# Nanobody mutants against Cmr5

The target is Cmr5, an archaeal protein associated with the CRISPR type III-B/RAMP module.

Target sequence: MSEIEEFVKALVKGDHKKAVEIAKAVLEESQLKDKWVELAWRGWLAGLEKLSQTSLIVSLMNGLSSEDAKRYANYLESLAQVFSSNLPDRSGFAKGFLKSWVDLLNSYAALKEDRSSQ

Starting nanobody, numbered sequentially along the chain: EVQLVESGGGLVQAGESLRLSCAASGSISDFSAVGWYRQPPGKQREGVAAIILKDSINYAESVKGRFAISKANAKNTVYLQMNSLRPEDTAVYYCKVFLGNTYYWGQGTQVTVSS

Backbone model:
Amino acid sequence: MSEIEEFVKALVKGDHKKAVEIAKAVLEESQLKDKWVELAWRGWLAGLEKLSQTSLIVSLMNGLSSEDAKRYANYLESLAQVFSSNLPDRSGFAKGFLKSWVDLLNSYAALKEDRSSQ
Amino acid sequence: EVQLVESGGGLVQAGESLRLSCAASGSISDFSAVGWYRQPPGKQREGVAAIILKDSINYAESVKGRFAISKANAKNTVYLQMNSLRPEDTAVYYCKVFLGNTYYWGQGTQVTVSS
């Protein structure tokens, strides 16, 4: 089971303590990760620790709809495509950082949709 | 408090294999992360392999395909199988675990690979 899947389970449940624990566990092994993937996890942890109401990660904790999460994922995937195709110096950022967000948001949307049908 | 004891190190020739063990005093199913690090002579300690959460496994690029991390929950032990060893794998190998908000290190076991 991927680290993102376990993290998303905590986000969908609104389990702040568990989400923070998972992000910290992932970051303890950050030497083994691509630097752009690591940057995404550091941003998620920082957002959860600040509890800023304008941050996207906190919005997921607070019950952002599956449809809105899909819209964010689609935006970020489109941006990642542009960076990968047109800005080779930004390809690592697109494949690491933006893709990590796309994976998070799609996993969140899928799990949120499944829980609402139960 | 968690105590970790590594074993299985030694002197081997290039191309040979070793299996490291890390015995833990707590239940390894409770650890959020378990991993192996190494410190080559005169260098900083570096990550080698980790199991994050239940089954997310990560490797340093330099050991992919040669090393395999595993755990045996019933034996409270984490393993590192090291195949096709090279002289650059010479290091003190450390077990590390993350539980709650704290990490714990073992004492280390020396691995020396002669050419």

All structures and effects described here are a model's predictions, plausible but untested by experiment.

## Leu53 to Arg

The starting nanobody is the first template, the best design so far. Its CDR2 residue Leu53 rests against the target's Glu3, Glu6 and Ile22. What does arginine do here?

Predicted affinity falls sharply, and the model finds no reliable binding arrangement. Despite the nearby acids, a long, charged side chain probably covers Ile22 less well than leucine.

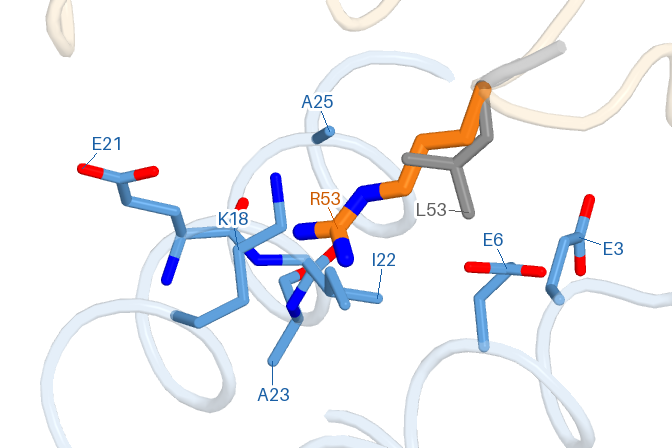
Leu53 to Arg, overlaid on the template's pose near target Glu3, Glu6 and Ile22, with the old side chain gray, the new one orange and target residues blue. These views use one predicted model apiece and draw its polar contacts as dashes; the text counts only contacts that most of the models share.

## Thr102 to Val

The binder's Thr102, in CDR3, makes no consistent contact with the target. Does replacing its hydroxyl with a methyl matter?

The mutant ranks lower, and its placement becomes uncertain. The contacts do not explain why.

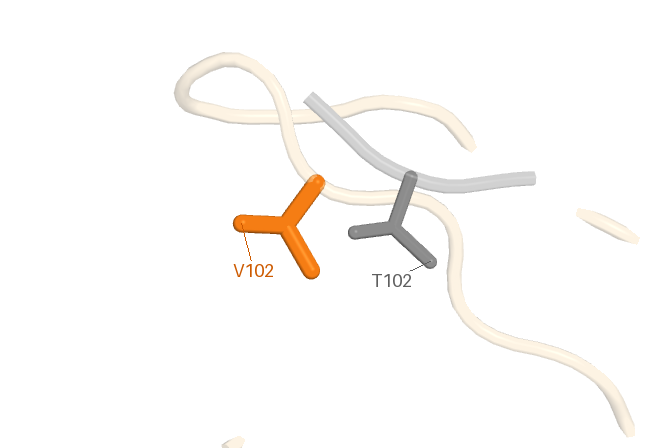
Thr102 to Val, with no target residue close enough to draw.

## Ile52 to Thr and Ser56 to Thr

In CDR2, Ile52 lies against the target's Glu3, Val26 and Glu29, while Ser56 hydrogen-bonds to Glu3. Can threonine serve at both positions?

This is a much poorer predicted binder, with no dependable docking. Lost hydrophobic contact at 52 or crowding at 56 could be responsible.

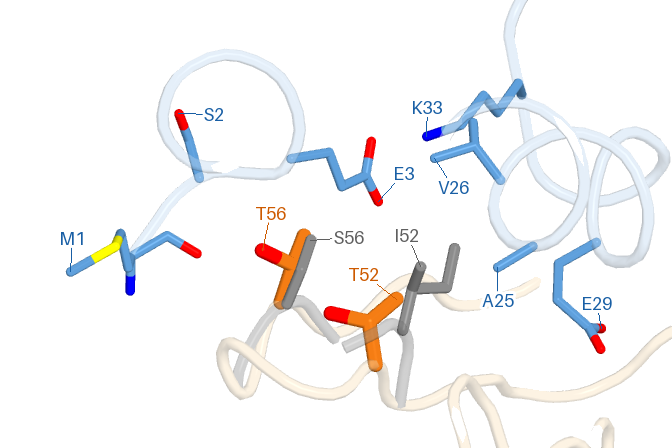
Ile52 to Thr and Ser56 to Thr, overlaid on the template's pose near target Glu3, Val26 and Glu29.

## Lys96 to Ala

Lys96, in CDR3, forms salt bridges with the target's Glu28 and Glu29 and hydrogen-bonds to the Glu28 backbone. How does alanine compare?

By the model, the mutant is far less likely to bind, and no clear complex emerges. Alanine has neither charge nor reach, so it presumably leaves these acids without an important partner.

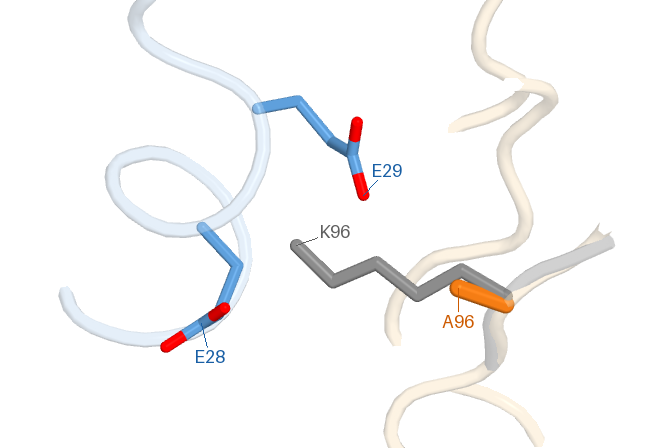
Lys96 to Ala, overlaid on the template's pose beside target Glu28 and Glu29.

## Leu53 to Phe

The binder's Leu53 touches target Glu3, Glu6 and Ile22. What if it stays hydrophobic but becomes aromatic?

The mutant ranks far lower and cannot be placed reliably. Together with the arginine result, this suggests that leucine's size and shape matter, beyond hydrophobicity alone.

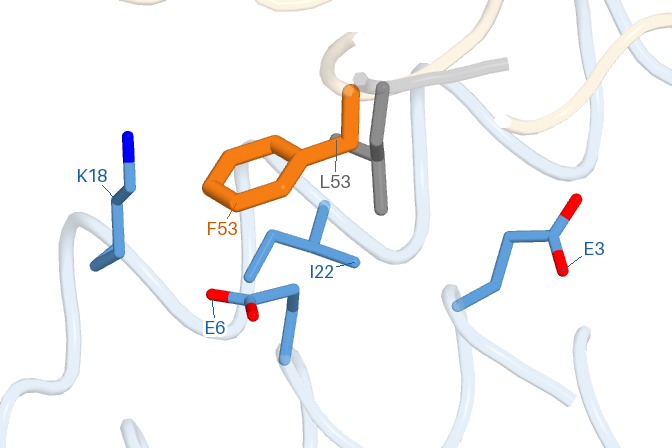
Leu53 to Phe near target Glu3, Glu6 and Ile22.

## Ser56 to Ala

The binder's Ser56 touches and hydrogen-bonds to target Glu3. What follows from removing its hydroxyl?

Predicted affinity falls steeply, leaving the binding mode unresolved. The hydrogen bond probably matters. Threonine keeps a hydroxyl, so the earlier double mutant may have suffered from altered geometry or from its change at 52.

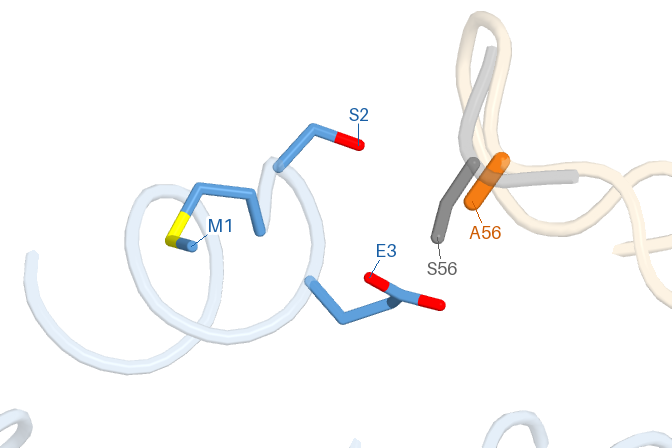
Ser56 to Ala beside target Met1, Ser2 and Glu3.

## Phe98 to Leu and Tyr103 to Leu

In CDR3, Phe98 lies over the target's Lys24, Ala25 and Glu28, and Tyr103 only grazes Glu28. How do leucines fare in place of these rings?

Predicted affinity rises, and this mutant becomes the template. Leu98 keeps Ala25 and Glu28 but gives up Lys24, while Leu103 settles against Glu28. The leucines may fit better around that glutamate's carbon chain, though neither change can be credited alone.

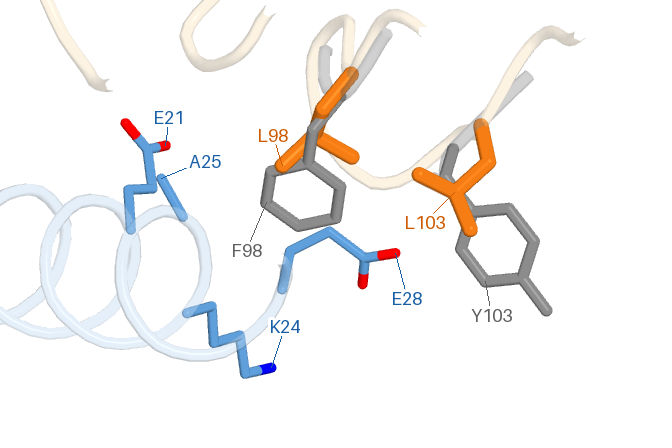
Phe98 to Leu and Tyr103 to Leu near target Lys24, Ala25 and Glu28.

## Asp55 to Arg

Asp55, in CDR2, has no lasting contact with the target. What does reversing its charge do opposite this acidic surface?

The mutant ranks lower. Arg55 merely brushes target Met1 and Ser2, and the binder's Ile52 loses touch with Glu3. The new charge finds no salt bridge and may disturb the loop's fit.

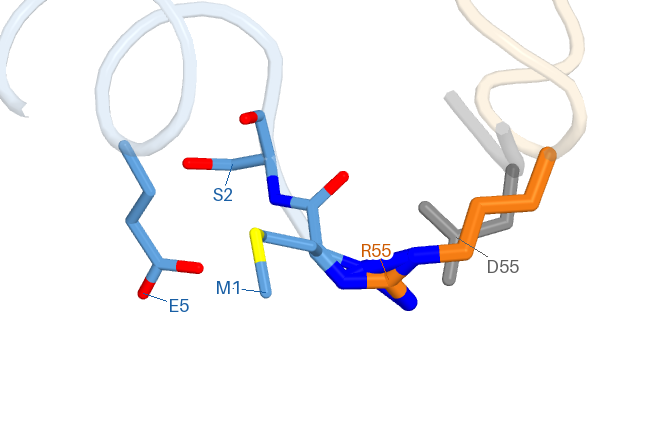
Asp55 to Arg near target Met1, Ser2 and Glu5.

## Ser32 to Asn and Leu98 to Trp

The binder's Ser32, in CDR1, skims target Ala25, and its Leu98 contacts Ala25 and Glu28. What happens when both grow?

The result is a far poorer predicted binder with no settled position. Tryptophan may be too bulky against the helix, but the asparagine could also be responsible.

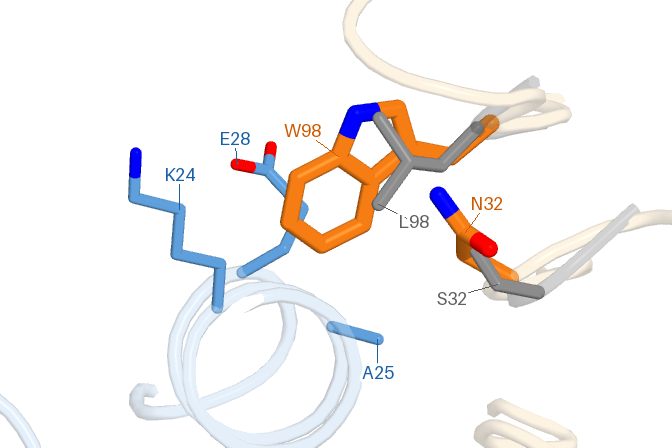
Ser32 to Asn and Leu98 to Trp, overlaid on the template's pose near target Lys24, Ala25 and Glu28.

## Ala33 to Ser

Ala33, in CDR1, makes only glancing contact with target Ala25 and Glu29. What does an added hydroxyl do?

The mutant is more likely to bind, by the model, and becomes the template. Ser33 sits against Glu29 and hydrogen-bonds to it. The binder's Lys96 gains side-chain contact with Glu28 and recovers its bond to that residue's backbone, while Tyr37 no longer presses against Glu29. A small donor beside the carboxylate probably explains the gain.

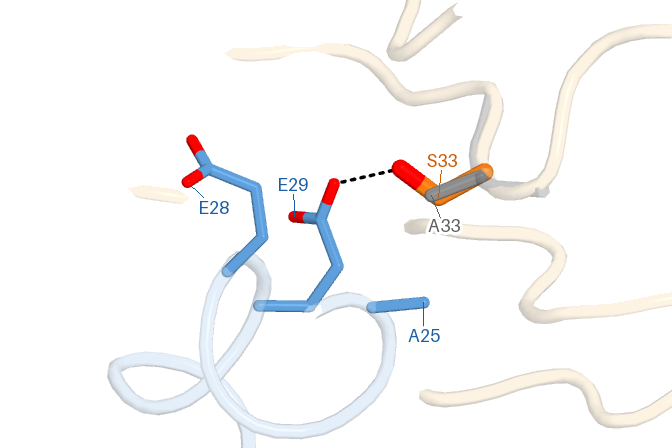
Ala33 to Ser near target Ala25, Glu28 and Glu29.

## Ser32 to Leu and Leu98 to Tyr

The binder's Ser32 hardly reaches target Ala25, while Leu98 rests on Ala25 and Glu28. How does this pair of larger side chains fare?

It ranks higher, and both changes enter the template. The binder's Leu32 reaches target Glu21, and Tyr98 keeps Ala25 and Glu28, although Lys96 loses its close packing with Glu28. Covering more of the helix may help, but the two contributions cannot be separated.

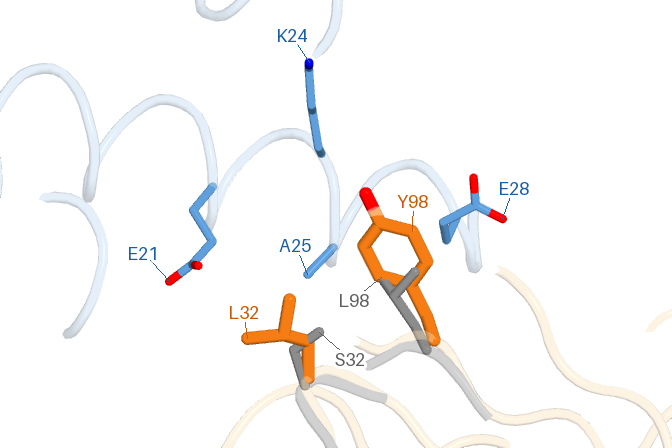
Ser32 to Leu and Leu98 to Tyr near target Glu21, Ala25 and Glu28.

## Leu32 to Arg and Leu53 to Phe

The binder's Leu32 touches target Glu21, and Leu53 now touches Glu6 and Ile22. What do arginine and phenylalanine do together?

Predicted affinity falls a long way. Arg32 forms a salt bridge with Glu21, but Phe53 leaves Glu6 and lies against Glu21, Ile22 and Ala25, while the binder's Ile52 trades Glu3 for Ala25. Phe53 fared badly alone and is the likelier cause. A new salt bridge does not guarantee a better design.

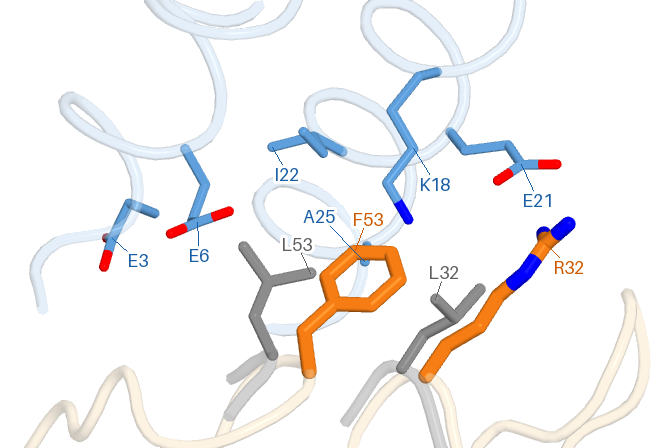
Leu32 to Arg and Leu53 to Phe near target Glu6, Glu21, Ile22 and Ala25.

## Ala50 to Phe and Ser56 to Arg

In CDR2, Ala50 sits against target Glu29, and Ser56 hydrogen-bonds to Glu3. What comes of enlarging both?

The mutant ranks far lower, without a trustworthy docking. The ring may crowd Glu29, and arginine may be too long to reproduce serine's bond.

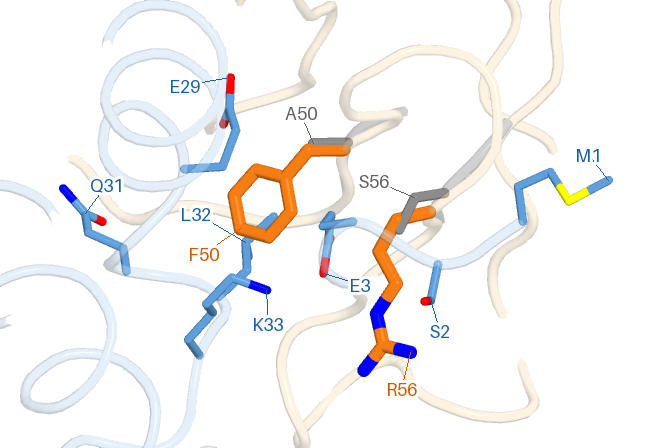
Ala50 to Phe and Ser56 to Arg, overlaid on the template's pose near target Glu3 and Glu29.

## Ala50 to Tyr

The binder's Ala50 meets target Glu29 with just a methyl group. How does a ring bearing a hydroxyl compare?

Binding becomes much less likely, by the model, and no stable placement is found. This single change suggests that there is little room beside Glu29, even for a potential hydrogen-bond donor.

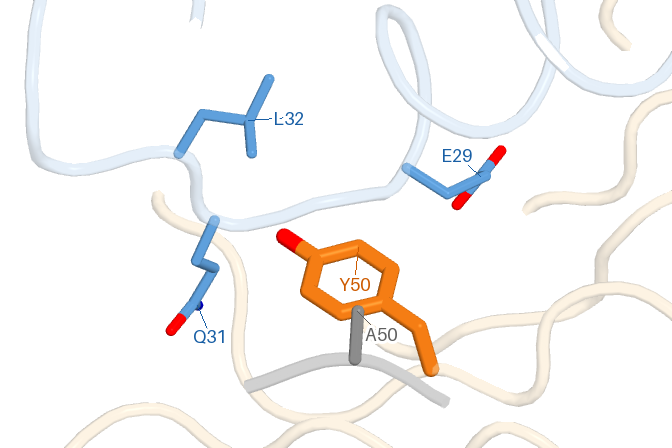
Ala50 to Tyr near target Glu29, Gln31 and Leu32.

## Ala50 to His and Lys96 to Asn

The binder's Ala50 touches target Glu29, and Lys96 pairs with Glu28 and Glu29. Can histidine and asparagine take over?

They give a much poorer predicted binder whose position is uncertain. Either could suffice, since this mutant combines a ring at 50 with loss of the charge at 96.

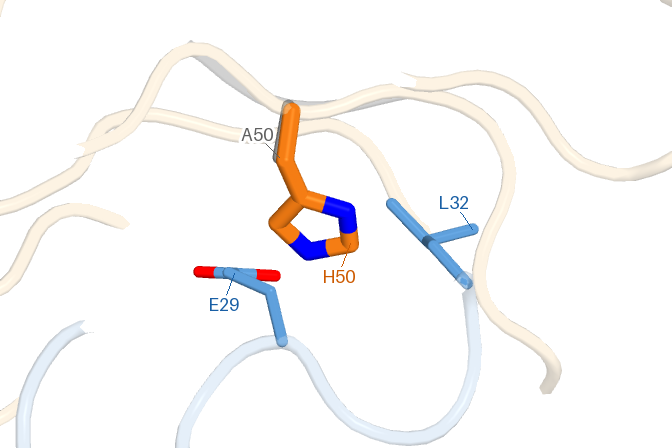
Ala50 to His, overlaid on the template's pose near target Glu29 and Leu32.

## Tyr98 to Asp and Leu103 to Phe

In CDR3, Tyr98 covers target Ala25 and Glu28, and Leu103 also touches Glu28. What is the effect of an acid and a ring here?

Predicted affinity falls heavily, and the model cannot settle on a complex. Asp98 probably repels Glu28 and covers less of the helix, though Phe103 may contribute.

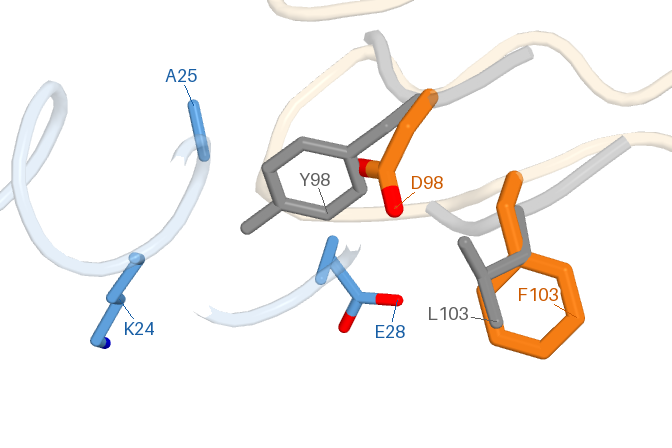
Tyr98 to Asp and Leu103 to Phe, overlaid on the template's pose near target Lys24, Ala25 and Glu28.

## Asn58 to His and Tyr98 to Phe

Asn58, in CDR2, touches the target's Leu32 and hydrogen-bonds to its Lys33. The binder's Tyr98 lies on Ala25 and Glu28. What do these substitutions do?

The mutant ranks about the same, so the template stays. His58 keeps target Leu32 and bonds to Glu3 instead of Lys33, while Phe98 adds contact with Lys24. Both positions seem tolerant, unless opposing effects cancel.

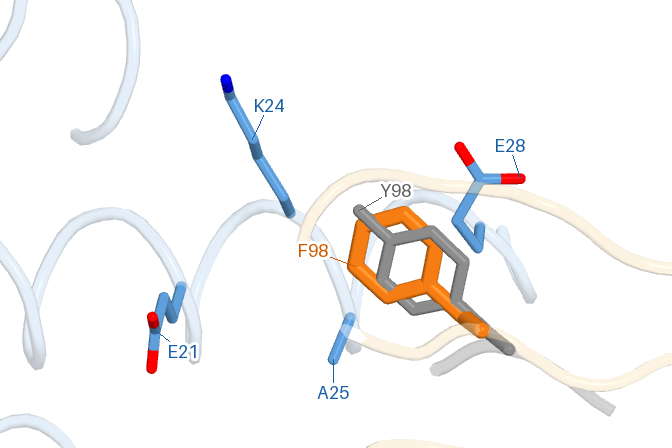
Tyr98 to Phe near target Lys24, Ala25 and Glu28.

## The final design and what Cmr5 favors

The best design carries Ser32 to Leu, Ala33 to Ser, Phe98 to Tyr and Tyr103 to Leu. It ranks far above the start, with moderate confidence in its predicted interface.

Final sequence: EVQLVESGGGLVQAGESLRLSCAASGSISDFLSVGWYRQPPGKQREGVAAIILKDSINYAESVKGRFAISKANAKNTVYLQMNSLRPEDTAVYYCKVYLGNTLYWGQGTQVTVSS

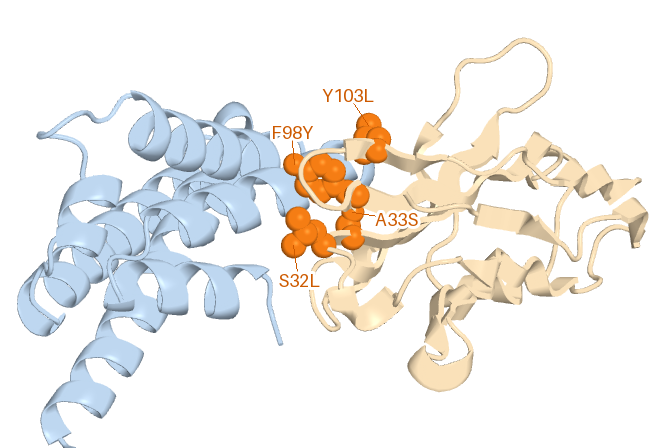
The whole final complex, with the target pale blue, the binder pale orange and the side chains that differ from the start as orange spheres.

The predictions favor a binder that surrounds the target's Glu28 and Glu29 with a positive charge at 96 and hydrogen-bond donors, here Ser33 and framework Tyr37, while position 50 stays small. In CDR2, they favor keeping Leu53 against target Ile22, Ile52 against Val26, and the small hydroxyl of Ser56 beside Glu3.

Along the target helix from Glu21 to Glu28, the favored combinations put leucine at binder positions 32 and 103 and leucine, tyrosine or phenylalanine at 98, although these were only changed in pairs.

The model disfavors rings at 50, arginine or phenylalanine at 53, loss of Lys96 or the Ser56 hydroxyl, and valine at 102. Tryptophan and aspartate at 98 are also suspect. Although the site is acidic, every mutant with an added arginine ranks lower, so positive charge appears useful only where it fits.